The target was a cell wall hydrolase SleB domain-containing protein.

Target sequence: MGQDRDVDVLARTLWGEARGEGAAGMVAVGWTIRNRAAKPSWWGRDIVSVCQAPYQFSCWNKSDPNYPYLSGAKQIPAGEYLRAREASLAVISGSQPDPTGGATHYYATTMAKPPAWAAQAKRTATIGRHVFFRDVP

Starting nanobody, numbered sequentially along its chain: EVQLVESGGGQVETGGSLRLSCQASGSTSSIYFMAWFRQRPGKEREFVATILLKAPFTTYGSSVKGRFTISRDNAKSTVYLQMNSLKPEDTAVYYCYARERSRSSWGQGTQVTVSS

Here is the predicted structure of the unmutated complex.
């Protein structure tokens, strides 16, 4: 069963993408990944493929400073890993329900200009420093 | 507040088995996630296993999968780590971790030494 890999890859992605957003932010980002996996598309068809999709999460780029931690060449500090793993398990198990309203996309509230796709989508939540959207064309 | 006490560590030969226990005490009813980590000499802590206490979910690190089993006894507020087919590389201090609502707790650790 690939559950162990799903949990680990999602945890490392949440650490790389959202560790500064706390538990709530990591759960929110994790749910956008789960929502994508449930609706296979250009972004992937399962947890691992969505996390590692080219150009979607920069932490998986080999040139990214976080990549050695995602690949396992370096160890994520234990407390940080366990917090990310807790968020990963909450998302995969559903023990924390989707706080994003079914979102598949988000952008940082600090972005100077919203992405073009946001004009055509439905804003569903603001969680931490991220604004979440569904129905992105 | 929750306190965690590990026990069951000790010395064992390669190929042997040990069972670690982590007993939680204090206000334990809100604990929903427990885990084991280990720290080998000169290395950083590494993930071993997790268990959800309110759902049938267990997960393992790749280095121990198939050899170690995490389990629980909710009536005793205790989580176990059954360690089989032990190798010298499993020599480490094993730490228990618990997560509740807004808090997390670490145990003090228990030494496991696997001799060749």
């Amino acid at each position: 069963m690939g559950q162990d890999r799903d949990v680990d890859v999602l945890a490392r992605t949440l650490w790389g993408e959202a560790r500064g957003e706390g538990a709530a932010g990591m759960v929110a980002v994790g749910w956008t990944i789960r929502n994508r996996a449930a609706k296979p598309s250009w972004w992937g068809r399962d947890i691992v493929s969505v996390c590692q999709a080219p150009y979607q999460f920069s932490c998986w780029n080999k040139s990214d400073p976080n990549y050695p931690y995602l690949s396992g060449a370096k160890q994520i500090p234990a407390g940080e890993y366990l917090r990310a793993r807790e968020a990963s398990l909450a998302v995969i198990s559903g023990s924390q329900p989707d706080p994003t309203g079914g979102a598949t996309h988000y952008y940082a509230t600090t972005m100077a200009k919203p992405p073009a796709w946001a004009a055509q989508a439905k804003r569903t939540a603001t969680i931490g420093r991220h604004v979440f959207f569904r129905d992105v064309p | 507040e929750v306190q965690l006490v590990e026990s069951g560590g000790g010395q064992v030969e390669t190929g042997g088995s040990l069972r670690l226990s982590c007993q939680a005490s204090g206000s334990t009813s809100s604990i929903y996630f427990m885990a084991w980590f280990r720290q080998r000499p000169g290395k950083e802590r590494e993930f071993v296993a997790t268990i959800l206490l309110k759902a049938p979910f267990t997960t393992y690190g790749s280095s121990v999968k198939g050899r170690f089993t995490i389990s629980r006894d909710n009536a005793k507020s205790t989580v176990y780590l059954q360690m089989n087919s032990l190798k010298p590389e499993d020599t480490a201090v094993y730490y228990c971790y618990a997560r509740e609502r807004s808090r997390s707790s670490w145990g003090q650790g228990t030494q496991v030494t696997v001799s060749s």

All structures and outcomes described here were predicted by computer rather than measured.

The first candidate, containing Thr50Asn/Ala55Lys/Arg101Asn, was predicted to bind the target more tightly than the starting nanobody. In CDR2, Thr50 had only grazed the target's Arg85 and Leu89, whereas Asn50 hydrogen-bonded to Arg85. Lys55 reached the backbone of the target's Ser93, making a hydrogen bond where alanine had no lasting contact. Position 101 in CDR3 stayed clear of the target. The new bonds plausibly explained the gain, and all three edits were carried forward as the running best.

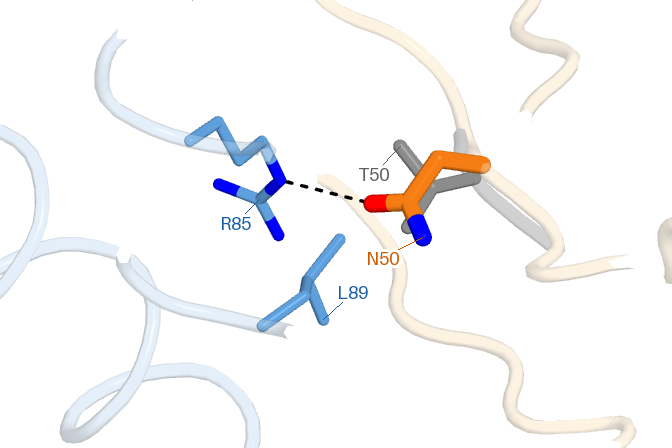
Thr50Asn is shown near the target's Arg85 and Leu89, with the old side chain gray, the new one orange and target residues blue. Dashes in these pictures mark polar contacts in a single prediction; the text counts only contacts that most of the models share.

For Leu52Ser/Arg99Asn, predicted affinity was severely compromised. Leu52 in CDR2 had rested against the target's Leu89, while Arg99 in CDR3 had lain against Arg83 and formed a salt bridge with Glu86. The candidate had no reliable binding pose, so its new contacts were unknown. Serine offers little hydrophobic surface and asparagine has no charge, so either edit could have removed an anchor.

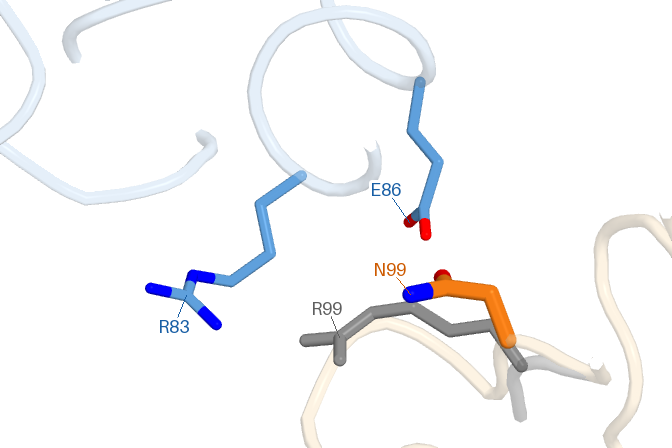
Arg99Asn is overlaid on the earlier design's pose, beside the target's Arg83 and Glu86.

Tyr32Phe/Leu53Trp strongly favored binding in the model. In CDR1, Tyr32 had hydrogen-bonded to the target's Glu86. Without the hydroxyl, Phe32 settled against Glu86, Leu89, Ala90 and Ser95, suggesting that this site rewarded nonpolar packing more than a polar bond. Position 53 in CDR2 made no stable contact before or after, though an indirect effect remained possible. Elsewhere, the binder's Arg45 gained a backbone hydrogen bond to the target's Gln75. This candidate became the running best.

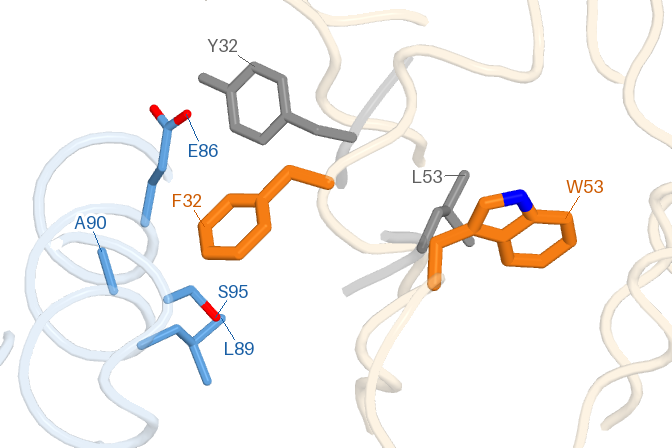
Tyr32Phe/Leu53Trp is shown with the target's Glu86, Leu89, Ala90 and Ser95.

Lys55Tyr/Phe57Leu was expected to render the binder far less potent than the running best. Tyr55 merely brushed the target's Ser93, losing the backbone hydrogen bond. Phe57 in CDR2 had spanned the target's Gln3, Val7, Leu89, Ile92 and Ser93, but the smaller Leu57 reached only Gln3 and Leu89. The binder's Thr58 and Thr59 also lost hold of Gln3. A broad ring seemed better able to cover this patch, although both edits may have contributed.

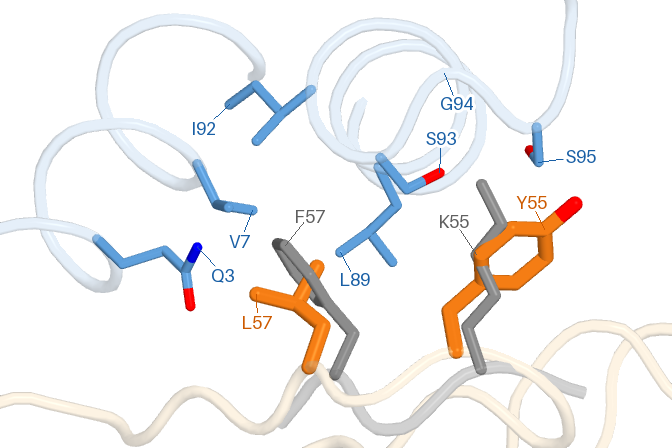
Lys55Tyr/Phe57Leu is shown with the target's Gln3, Val7, Leu89, Ile92, Ser93, Gly94 and Ser95.

Compared with the running best, Tyr97Trp/Arg99Trp produced much looser predicted binding. These CDR3 positions had supplied packing against the target's Leu82 and the salt bridge to Glu86, respectively. No dependable pose emerged. Tryptophan could not replace arginine's positive charge, and two bulky rings so close together may have crowded the target's helical surface.

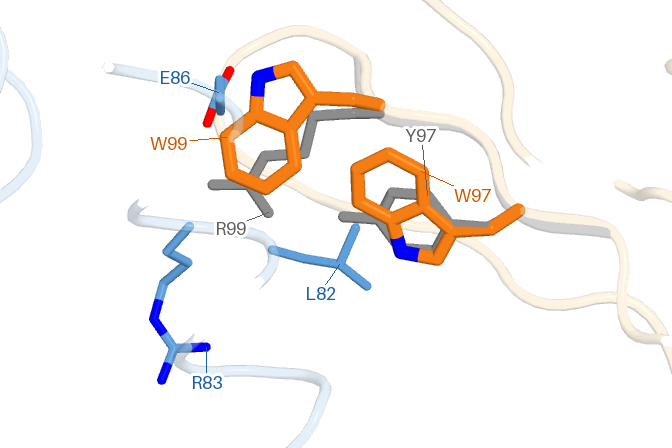
Tyr97Trp/Arg99Trp is overlaid on the earlier design's pose, near the target's Leu82, Arg83 and Glu86.

Given Phe32Ala/Thr58His, the candidate was expected to fall far short of the running best. Its placement on the target was uncertain. Alanine removed the ring that had covered the target's Glu86, Leu89, Ala90 and Ser95, a likely cost. Thr58 in CDR2 had made a backbone hydrogen bond with the target's Gln3, and the effect of histidine there could not be separated out.

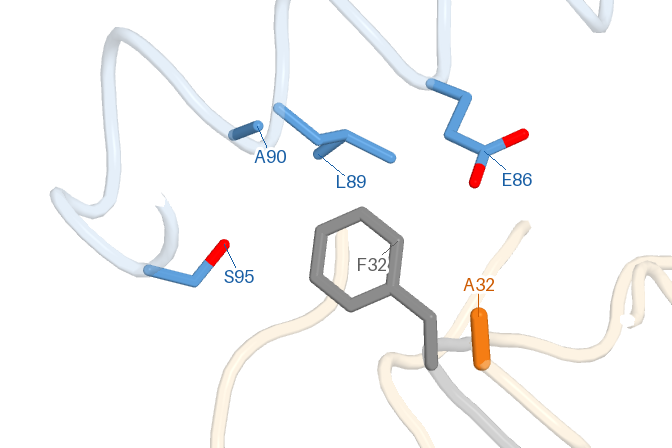
Phe32Ala is shown with the target's Glu86, Leu89, Ala90 and Ser95.

The sequence containing Lys55Arg/Tyr97Asp/Arg99Ala was predicted to bind far more loosely. It yielded no convincing pose. Arginine preserved the charge at position 55, though not necessarily the bond to the target's Ser93. The CDR3 edits were more drastic: aspartate put a charge where tyrosine had met the target's hydrophobic Leu82, and alanine could not form the salt bridge to Glu86.

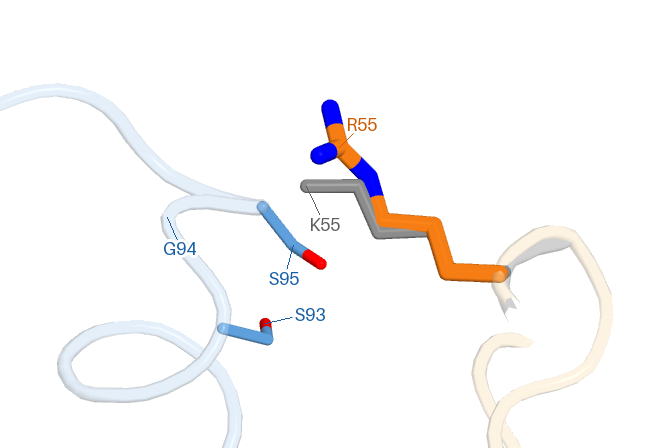
Lys55Arg is overlaid on the earlier design's pose, by the target's Ser93, Gly94 and Ser95.

Modelled affinity for Leu52Tyr/Thr59Gln fell sharply. Leu52 had touched the target's Leu89, and Thr59 in CDR2 had fitted against Gln3, Asp4 and Val7 while hydrogen-bonding to Arg85. Both replacements were larger, and the complex could not be modelled with confidence. Limited room at either site was a possible cause.

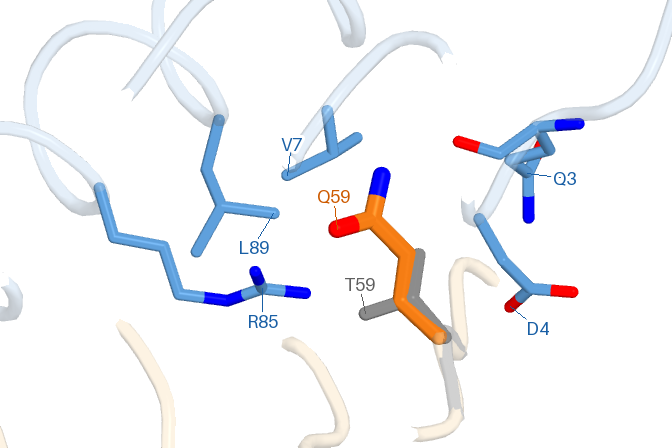
Leu52Tyr's companion edit, Thr59Gln, is overlaid on the earlier design's pose among the target's Gln3, Asp4, Val7, Arg85 and Leu89.

Phe32Glu/Lys55Arg strongly disfavored binding in the prediction. No trustworthy pose was found. Glutamate replaced a ring that had lain against the target's Glu86 and Leu89, so it may have both lost packing and introduced charge repulsion. Arg55 again came with a harsher edit, leaving open whether it could stand in for lysine at the target's Ser93.

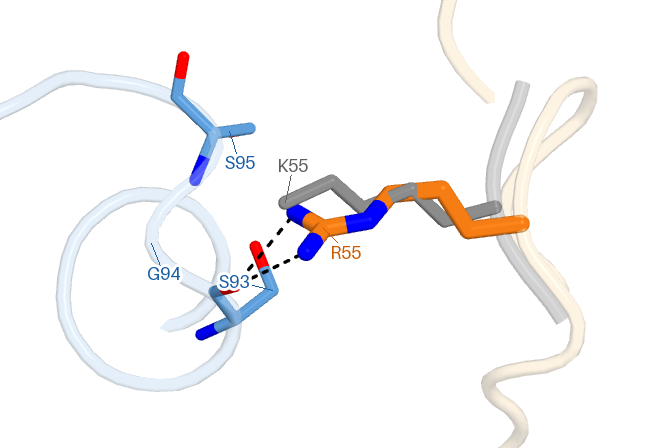
Lys55Arg is shown near the target's Ser93, Gly94 and Ser95.

Leu52Trp/Thr59Val was predicted to leave the binder much less potent than the running best. The binding geometry was again unresolved. Valine resembles threonine in shape but lacks the hydroxyl that could bond to the target's Arg85. Tryptophan, meanwhile, may have been too large for leucine's place against the target's Leu89.

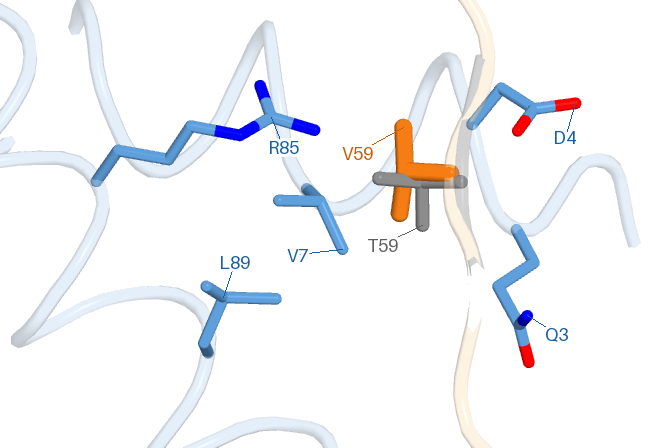
Thr59Val is overlaid on the earlier design's pose, with the target's Gln3, Asp4, Val7, Arg85 and Leu89.

Tyr97Leu/Ser102Gly produced tighter predicted binding than the running best. Leu97 packed against the target's Leu82, as tyrosine had, while position 102 in CDR3 had no stable target contact in either form. The binder's Phe37 lost contact with the target's Ala78. These contacts did not explain the gain, although a compact aliphatic side chain is a reasonable partner for leucine. Both edits passed into the new running best.

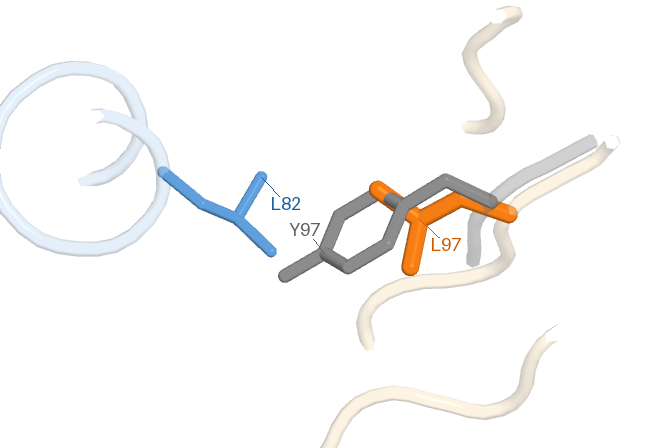
Tyr97Leu is shown beside the target's Leu82.

With Asn50Trp/Phe57Leu/Ser104Gly, the candidate was expected to trail the running best by a wide margin. It had no well-defined pose. Tryptophan added bulk where Asn50 had bonded to the target's Arg85 and touched Leu89, and leucine again removed the broad ring at position 57. Ser104 in CDR3 had only skimmed the target's Leu82, making the CDR2 edits the likelier causes.

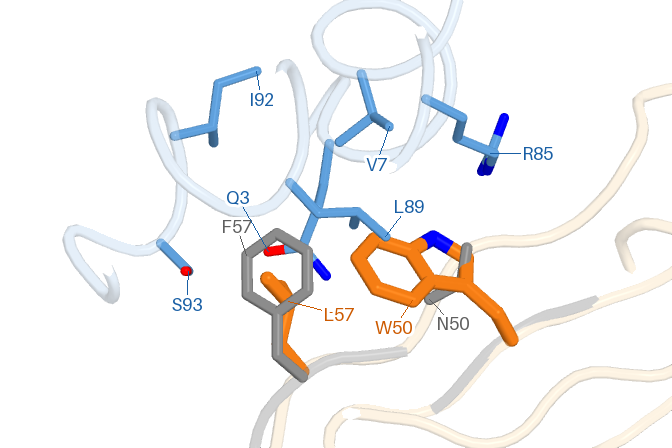
Asn50Trp and Phe57Leu are overlaid on the earlier design's pose, with the target's Gln3, Val7, Arg85, Leu89, Ile92 and Ser93.

The sequence containing Thr59Asp/Leu97Arg bound far more loosely in the model. No credible pose was obtained. Aspartate might have paired with the target's Arg85, but Thr59 had also touched Asp4, which could repel it. Arginine, in turn, brought a long, charged side chain to the hydrophobic contact with the target's Leu82.

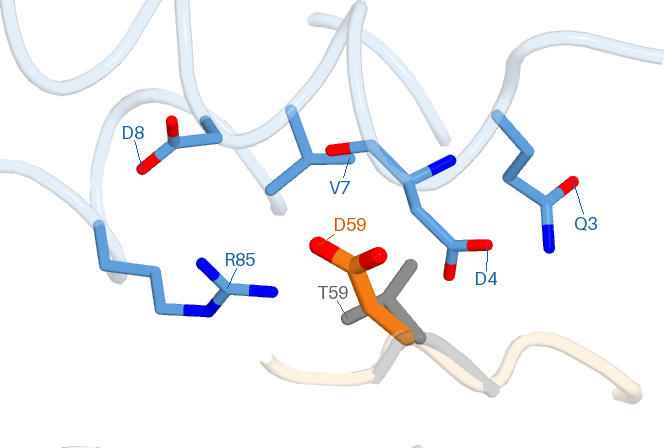
Thr59Asp is overlaid on the earlier design's pose, among the target's Gln3, Asp4, Val7, Asp8 and Arg85.

Predicted affinity for Phe32Tyr/Asn50Thr/Lys55Ser was greatly reduced. Tyr32 still touched the target's Glu86 and made hydrogen bonds to Ser95 and the Ala90 backbone, and Thr50 kept a bond to Arg85. However, both positions stopped packing against the target's Leu89, as did the binder's Leu52, and Ser55 lost the bond to Ser93. The added hydrogen bonds apparently could not make up for these losses.

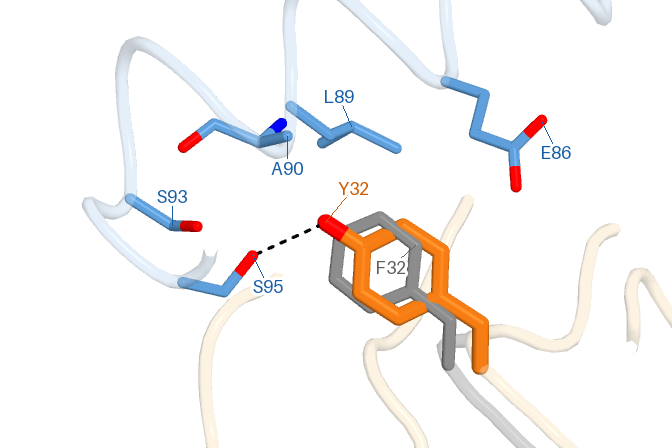
Phe32Tyr is shown with the target's Glu86, Leu89, Ala90, Ser93 and Ser95.

Phe32Lys/Asn50Met/Thr59Asp weighed heavily against predicted binding. The model could not place this candidate reliably. Lysine offered a potential partner for the target's Glu86 but gave up the ring against Leu89 and Ala90. Methionine lacked the amide with which Asn50 could bond to the target's Arg85, and aspartate again risked repulsion from Asp4.

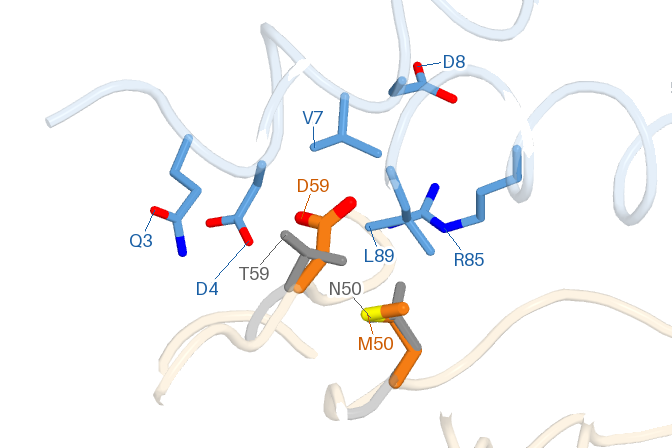
Asn50Met and Thr59Asp are overlaid on the earlier design's pose, with the target's Gln3, Asp4, Val7, Asp8, Arg85 and Leu89.

Phe33Thr/Thr59Ser was expected to make the binder less potent than the running best. Phe33 in CDR1 had covered the target's Leu82, Glu86 and Leu89, whereas Thr33 only grazed Leu89. Ser59 retained the Arg85 hydrogen bond and the Asp4 contact but lost Gln3 and Val7. This suggested that threonine's hydroxyl supplied the bond while its methyl group added packing. Lost coverage at either position could have explained the decline.

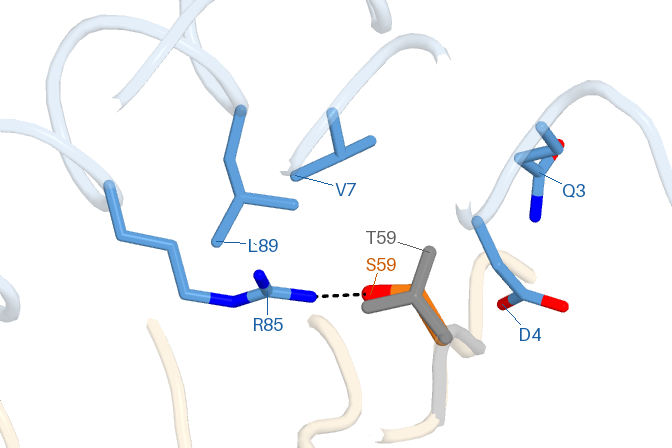
Thr59Ser is shown with the target's Gln3, Asp4, Val7, Arg85 and Leu89.

Relative to the running best, Phe32His/Lys55Asn produced looser computed binding. His32 touched and hydrogen-bonded to the target's Glu86 but gave up Leu89, Ala90 and Ser95. The shorter Asn55 no longer held the target's Ser93, and the binder's Phe57 slipped off Ile92. As with tyrosine, a more polar ring at position 32 seemed a poor trade for phenylalanine's packing, though position 55 had changed too.

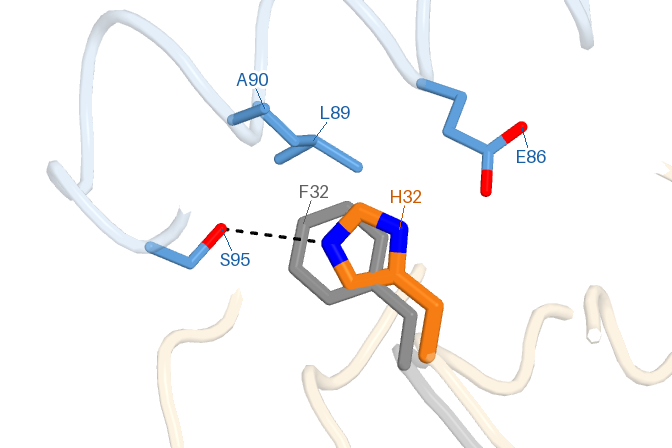
Phe32His is shown with the target's Glu86, Leu89, Ala90 and Ser95.

The best design overall was the eleventh candidate, carrying Tyr32Phe/Thr50Asn/Leu53Trp/Ala55Lys/Tyr97Leu/Arg101Asn/Ser102Gly. It had a confidently modelled interface and was predicted to bind far better than the starting nanobody.

Final sequence: EVQLVESGGGQVETGGSLRLSCQASGSTSSIFFMAWFRQRPGKEREFVANILWKKPFTTYGSSVKGRFTISRDNAKSTVYLQMNSLKPEDTAVYYCLARENGRSSWGQGTQVTVSS

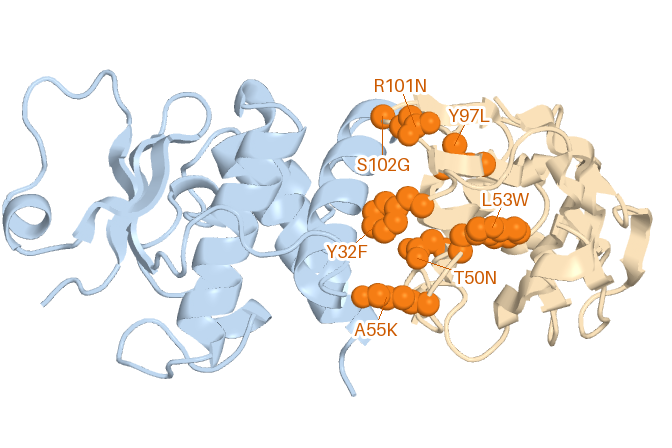
The whole final complex is shown with the target pale blue, the binder pale orange and the side chains that differ from the start as orange spheres.

Because edits always came in groups, the preferences at single positions remained inferences. Above all, the predictions favored hydrophobic coverage of the target's helical surface around Leu82 and Leu89: phenylalanine at binder positions 32, 33 and 57, and leucine at 52 and 97. Around this core they favored Asn50 and Thr59 bonding to the target's Arg85, Lys55 reaching the Ser93 backbone, and Arg99 pairing with Glu86. Unedited framework residues completed the interface, with Phe37 on the target's Leu82, Phe47 on Tyr81 and Arg85, Arg45 bonding to Gln75, and Tyr60 and Lys65 holding Asp4.

The predictions argued against shrinking the phenylalanines, placing polar or charged groups at position 32 or charges at 97, and adding bulk at 50, 52 or 59. They also disfavored candidates that lost the hydroxyl at 59, the lysine at 55 or the positive charge at 99. Extra hydrogen bonds appeared most useful when the packing around the target's Leu89 was preserved.